Side-chain requirements for a minibinder against a Gordonia ANTAR protein

A site that mixes aromatic and aliphatic side chains with charged groups, amides and exposed backbone poses a double problem: a binder must cover the nonpolar surface while replacing the hydrogen bonds that nearby polar groups make with water. The ANTAR domain-containing protein of Gordonia alkaliphila presents such a site, approached here by a 76-residue minibinder. All structures and binding outcomes described here come from computation, and none has been measured.

Target sequence: MRGEHVTNPPSGLAAAPGTCSSAEPAEPADAMDADEVARRRATIERVKGALMFAYRLTPQQAFDLLVWRSQESNVKLYALAAAIEARISDVDLPSEARSSFDRIVHGAHEDVQRR

Starting binder sequence: SEEERELIREFERVYREVNSRPDVSPELRRQIEEIRKEIEELKRLGEEEREEKESLFARLKILLKNFKRKWRKAVQ

In silico complex, binder last:
Amino acid sequence: MRGEHVTNPPSGLAAAPGTCSSAEPAEPADAMDADEVARRRATIERVKGALMFAYRLTPQQAFDLLVWRSQESNVKLYALAAAIEARISDVDLPSEARSSFDRIVHGAHEDVQRR
Amino acid sequence: SEEERELIREFERVYREVNSRPDVSPELRRQIEEIRKEIEELKRLGEEEREEKESLFARLKILLKNFKRKWRKAVQ
Repeated sequence: MRGEHVTNPPSGLAAAPGTCSSAEPAEPADAMDADEVARRRATIERVKGALMFAYRLTPQQAFDLLVWRSQESNVKLYALAAAIEARISDVDLPSEARSSFDRIVHGAHEDVQRR
Repeated sequence: SEEERELIREFERVYREVNSRPDVSPELRRQIEEIRKEIEELKRLGEEEREEKESLFARLKILLKNFKRKWRKAVQ
């Protein structure tokens, strides 16, 4: 016995004798859109992180950069971020930057463990 | 170097405009002052520091553009 009518009858067949209502202001398709919204946000956040590193920006400055480029190019923010993400792995880091990242990654637990 | 001079002139124009208005938010004043400090650093870097200078120049172009966009919205 699964949840009651979470699968709501398509016809409103659970139509009570009163035909009102139910209301589904946001349809299940919006739930699918919500999953896409979450994925889009995740893409933007990853790209913000890369921009923060590359230009030594705060998170807000990285976001503002994306908004600027989006408006100037008339490209939606997510699409721009996705295009940037697709090319970030092609960027070569100087070896000293890579070594610094390596030390950060392998040592970060020590900073968390400090009292 | 000509691009650097253009950036500095553009910054100085924006800085004067901001300082000419009494109703600028504290956050915008803070941001333009931080940009000013980095412009002064750009001016100090010489040819022997070319990589550092190029990196700072790229960053400053972004910061100034971001500021100008926020500034135009604030004065509308």

The starting design, which is the first running best, meets the target with its third helix, where all the substitutions below lie. Binder R59 hydrogen-bonds to the backbone of target Y55 and R56, where a helix gives way to a loop. Binder I62 rests against target Y55 and L65, while binder L63 and N66 meet target Q61. Further along, binder K65 and R69 lie against target W68, and binder K70 forms a salt bridge with target D64.

With R69H, predicted binding is stronger. The arginine lies against target V67 and W68; the histidine gives up V67, keeps W68, and both touches and hydrogen-bonds to target Q71. This new polar partner plausibly outweighs the loss of the bond from binder R59 to the target Y55 backbone. The variant becomes the running best.

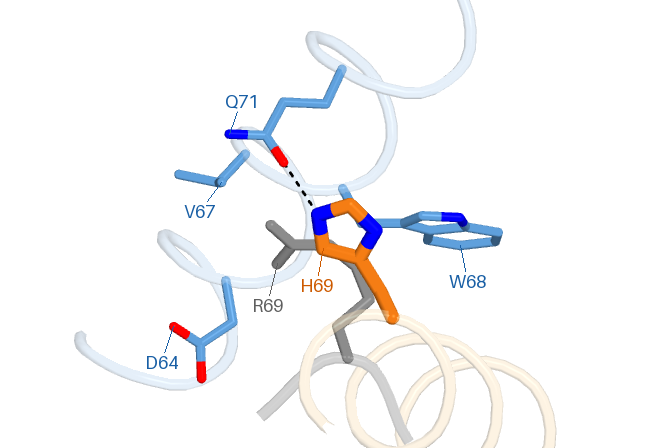
R69H, with the old side chain in gray, the new one in orange, and target D64, V67, W68 and Q71 in blue. Throughout, dashed lines are the polar contacts of just the one model drawn; the text goes by what most predictions agree on, which may be fewer bonds.

H69S is computed to be highly unfavorable. Serine only grazes target W68 and Q71 and seems too short either to cover the indole or to bond with the amide, so histidine stays.

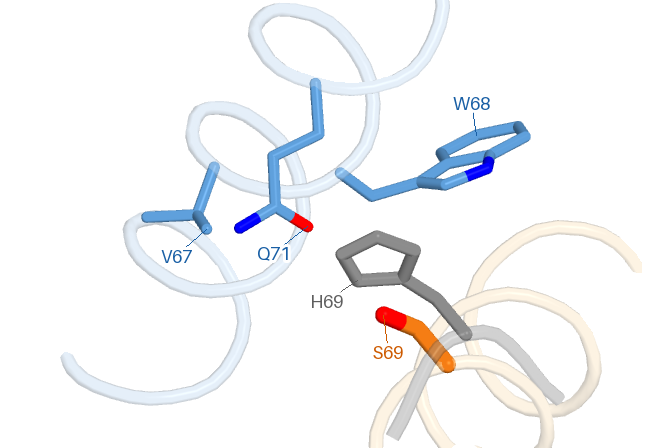
H69S beside target V67, W68 and Q71.

R59H makes predicted binding much weaker. The arginine hydrogen-bonds to the backbone of target R56, whereas the variant cannot be placed reliably on the target. Histidine, shorter and mostly neutral, may be unable to serve that loop.

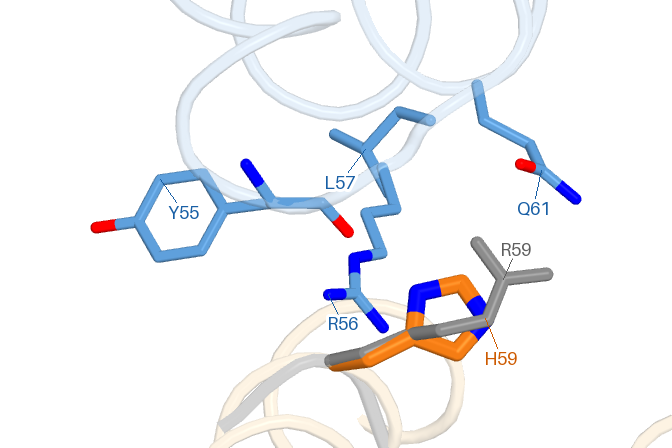
R59H laid onto the earlier design's pose, near target Y55, R56, L57 and Q61.

For K65Q, predicted binding is improved. Lysine and glutamine both lie against target W68, so the contacts do not explain the gain, although a neutral amide may be cheaper to shield from water than a charge. The running best now carries K65Q/R69H.

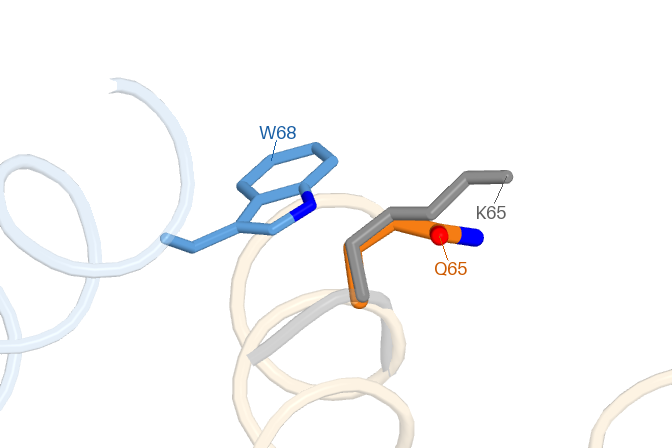
K65Q next to target W68.

The reversion H69R gives weaker predicted binding. Arginine keeps the contact with target W68 and the hydrogen bond to Q71, but no longer packs against Q71. Two hydrogen bonds present in the running best also disappear, from binder N66 to the target L65 backbone and from binder K73 to target Q71. New contacts from binder A58 and R59 to target Y55 apparently do not compensate, and H69 is retained.

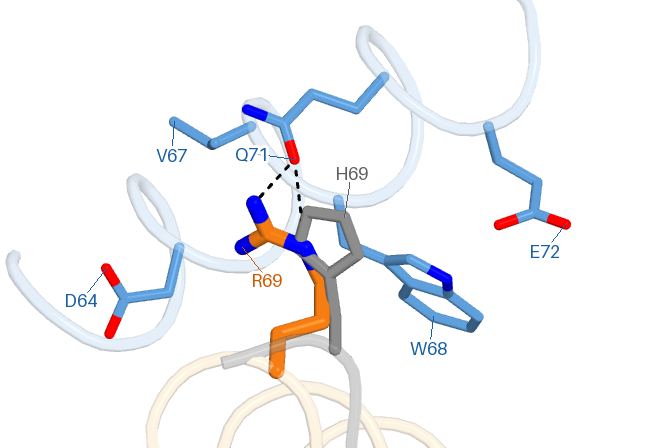
H69R among target D64, V67, W68, Q71 and E72.

R59K leaves predicted binding essentially unchanged. Lysine preserves the hydrogen bond to the target R56 backbone and also leans against that residue, suggesting that another long, positively charged donor can do the job. The running best keeps arginine.

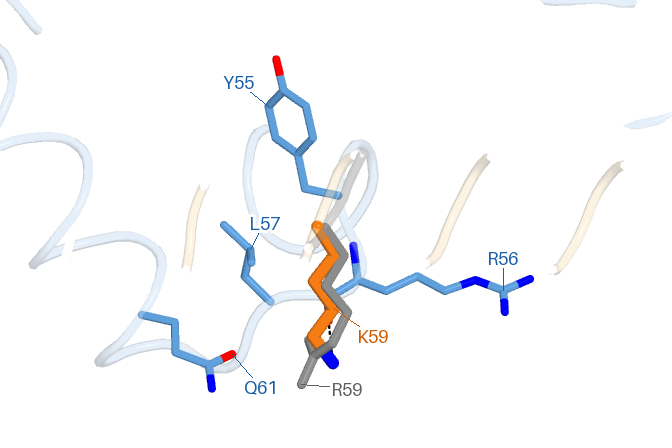
R59K with target Y55, R56, L57 and Q61.

Under I62A/L63Q/K70R, predicted binding is greatly reduced. In the running best, binder I62 contacts target Y55, L57 and L65, binder L63 touches target Q61, and binder K70 pairs with target D64. The variant has no dependable bound arrangement. Loss of nonpolar bulk is a reasonable explanation, but the three effects cannot be separated.

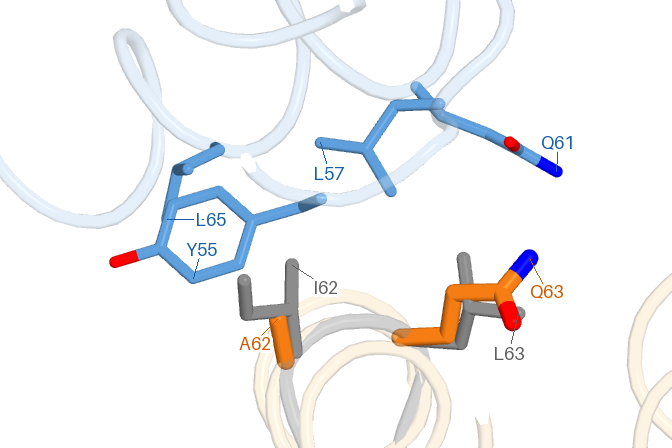
I62A and L63Q superimposed on the earlier pose, with target Y55, L57, Q61 and L65.

I62T alone is computed to be strongly unfavorable, and its placement on the target is uncertain. Threonine keeps the branching of isoleucine but is smaller and bears a hydroxyl, which probably suits the hydrophobic patch of target Y55, L57 and L65 poorly.

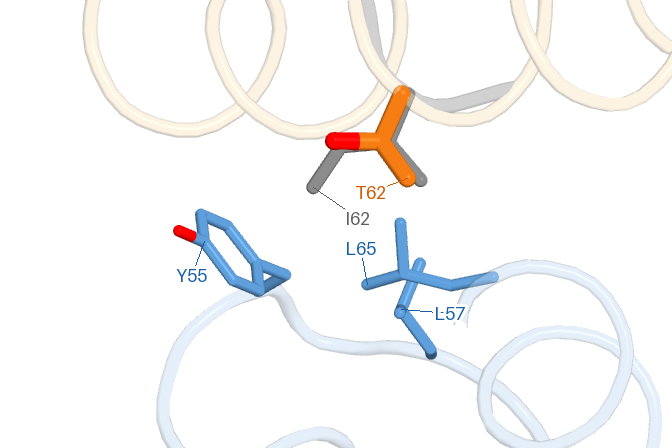
I62T laid onto the earlier pose, facing target Y55, L57 and L65.

With R59E, predicted binding is far weaker, and no reliable complex emerges. The glutamate side chain cannot donate the hydrogen bond that arginine makes to the target R56 backbone, and its negative charge would be a poor match for carbonyl oxygens.

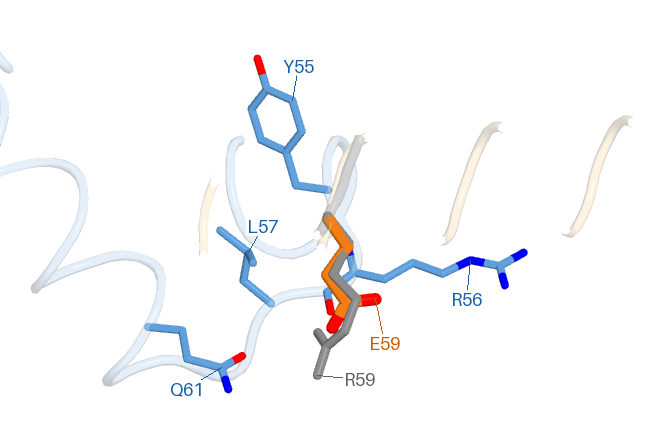
R59E overlaid on the earlier pose, beside target Y55, R56, L57 and Q61.

R59I sharply reduces predicted binding, again leaving the binding geometry unresolved. Isoleucine offers no side-chain donor to the target R56 backbone, which suggests that nonpolar bulk cannot replace that bond.

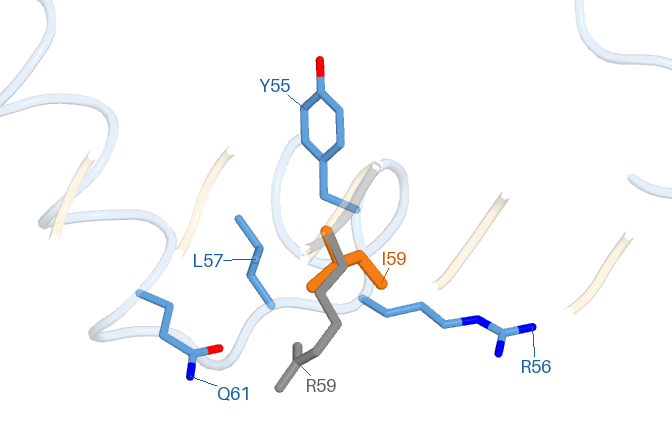
R59I placed on the earlier pose, near target Y55, R56, L57 and Q61.

The combination R59T/N66Q/K73I is computed to be very unfavorable. All three original residues make hydrogen bonds: binder R59 to the target R56 backbone, N66 to the target Q61 and L65 backbone, and K73 to target Q71. The variant yields no trustworthy pose. Earlier results make position 59 a suspect, though the other substitutions may contribute.

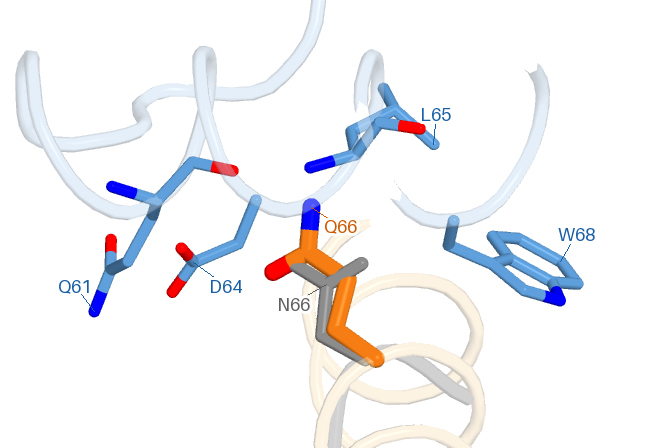
N66Q laid onto the earlier pose, with target Q61, D64, L65 and W68.

For K70Y/R72M/K73A, predicted binding is much weaker. Tyrosine touches and hydrogen-bonds to target D64 in place of the salt bridge, methionine loses the salt bridge from binder R72 to target E72, and alanine loses the bond to target Q71. Binder I62, N66 and H69 also lose their contacts with target L57, the L65 backbone and W68, respectively. Removing three positive charges beside an acidic stretch may loosen the whole helix.

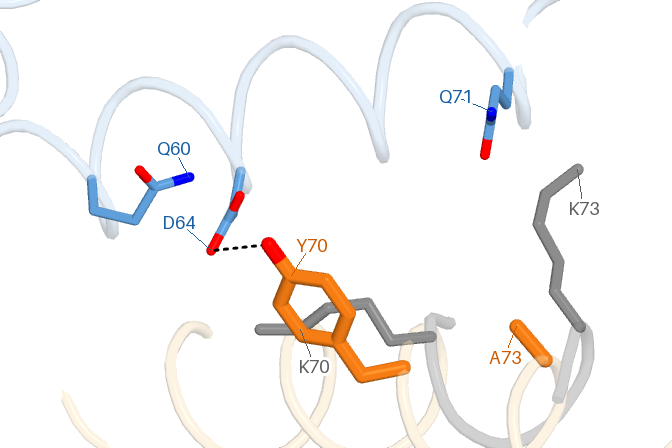
K70Y and K73A with target Q60, D64 and Q71.

R59S/I62Y/R72Y greatly reduces predicted binding, and the variant cannot be positioned with confidence. Serine may fall short of the target R56 backbone, Y62 may crowd the patch that isoleucine fits, and Y72 cannot form a salt bridge with target E72. None of these effects is isolated.

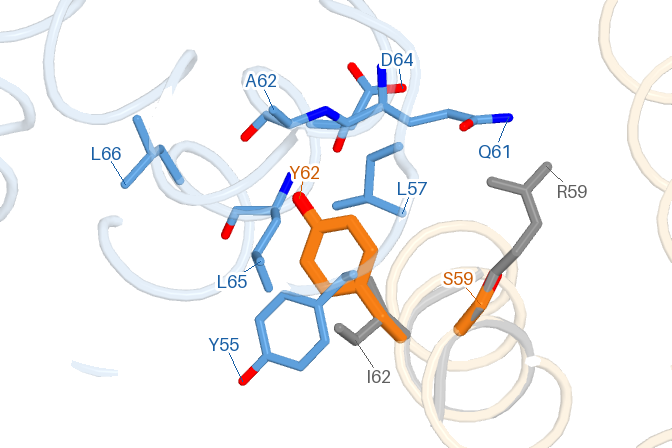
I62Y and R59S overlaid on the earlier pose, among target residues including Y55, L57, Q61 and L65.

With R72K, predicted binding is about the same. Lysine makes no persistent target contact, so the arginine's salt bridge to target E72 appears dispensable. The substitution is not carried forward.

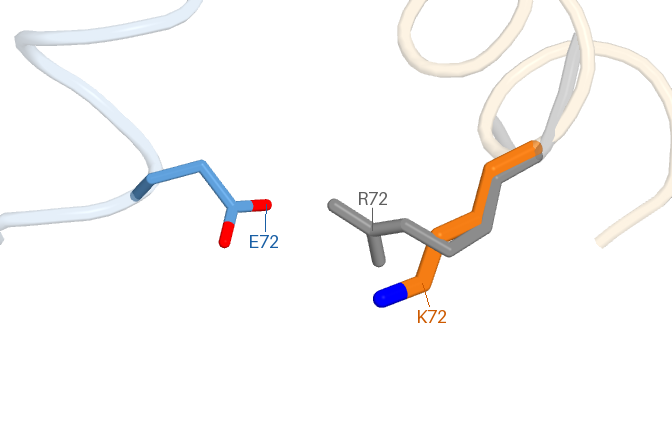
R72K and target E72.

I62V/N66I/K70R is computed to be roughly neutral. Valine keeps target Y55 and L65 but loses L57. Isoleucine at 66 exchanges the asparagine's backbone hydrogen bonds for packing against target D64 and L65, and R70 only brushes target D64. Either each change is tolerated or gains offset losses. The running best remains K65Q/R69H.

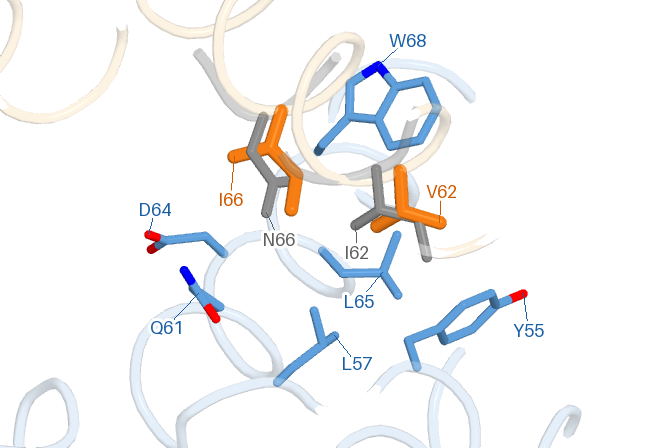
N66I and I62V with target Y55, L57, Q61, D64, L65 and W68.

K70N weakens predicted binding. The salt bridge to target D64 becomes a hydrogen bond, binder H69 stops packing against target W68 and Q71, and binder K73 loses its bond to Q71. Although binder R59 regains the target Y55 backbone, the shorter, neutral residue seems to leave the far end of the helix less well seated.

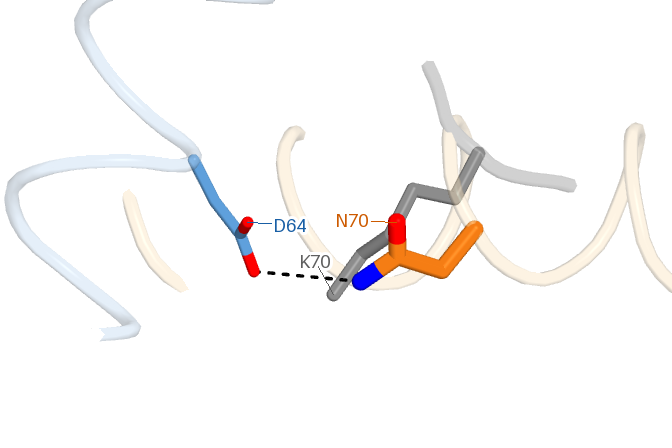
K70N opposite target D64.

With K61R/N66L/H69R, predicted binding is improved, and the variant becomes the running best. Binder position 61 has no lasting target contact before or after. Leucine at 66 gives up the asparagine's backbone hydrogen bonds and lies against target Q61, D64 and W68, while R69 keeps the W68 contact and the hydrogen bond to target Q71. Binder R59 regains the target Y55 backbone and presses against target R56, despite their like charges. The contacts from binder I62, K70 and K73 to target L57, D64 and Q71, respectively, are lost. Because H69R alone is unfavorable, the gain presumably depends on its companions. Leucine packing is a plausible cause, but no variant isolates it.

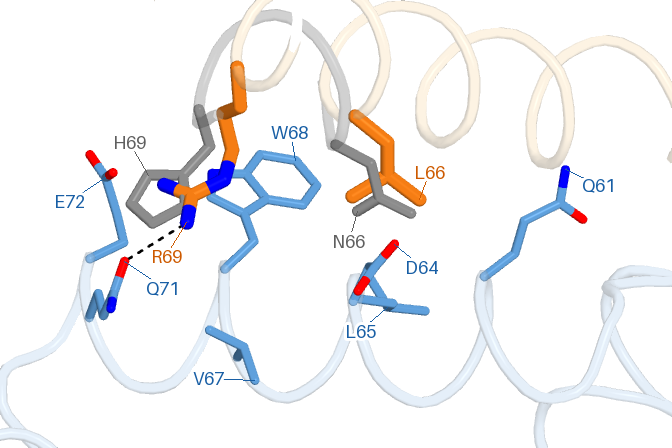
N66L and H69R among target Q61, D64, L65, V67, W68, Q71 and E72.

This variant is the overall best, with a confidently modelled interface and far stronger predicted binding than the start. Since position 69 has returned to arginine, its net substitutions are K61R/K65Q/N66L.

Final binder sequence: SEEERELIREFERVYREVNSRPDVSPELRRQIEEIRKEIEELKRLGEEEREEKESLFARLRILLQLFKRKWRKAVQ

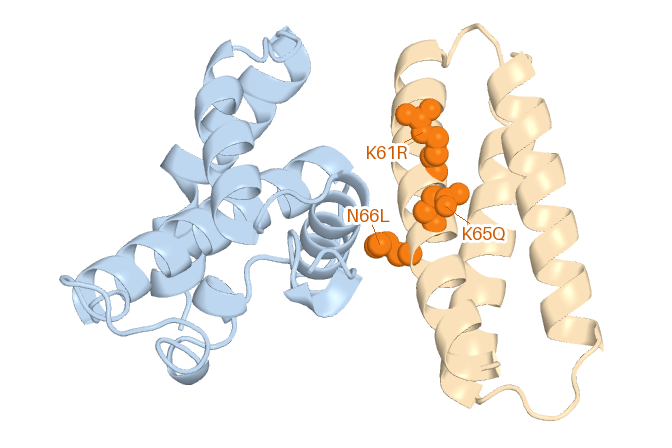
The final complex, with the target in pale blue, the binder in pale orange, and side chains that differ from the start as orange spheres.

The predictions favor a binder helix with a nonpolar center and hydrogen-bond donors at either end. At the target loop, binder position 59 needs a long, positively charged donor, arginine or lysine, for the R56 backbone; histidine, glutamate and isoleucine are best avoided. Position 62 favors a branched aliphatic residue against target Y55 and L65. Isoleucine serves, valine is tolerated in one combination, and polar threonine is strongly disfavored. Binder A58 and L63 add contacts with target Y55 and Q61, and position 66 accepts an aliphatic residue, leucine in the best design.

Around target W68, the predictions prefer glutamine to lysine at binder position 65. Position 69 needs a side chain large enough to cover the indole and hydrogen-bond to target Q71: histidine or arginine, depending on its neighbors, but not serine. The peripheral salt bridges depend on context, since the best design does without the one to target D64, yet both variants that remove the positive charge at binder position 70 have weaker predicted binding.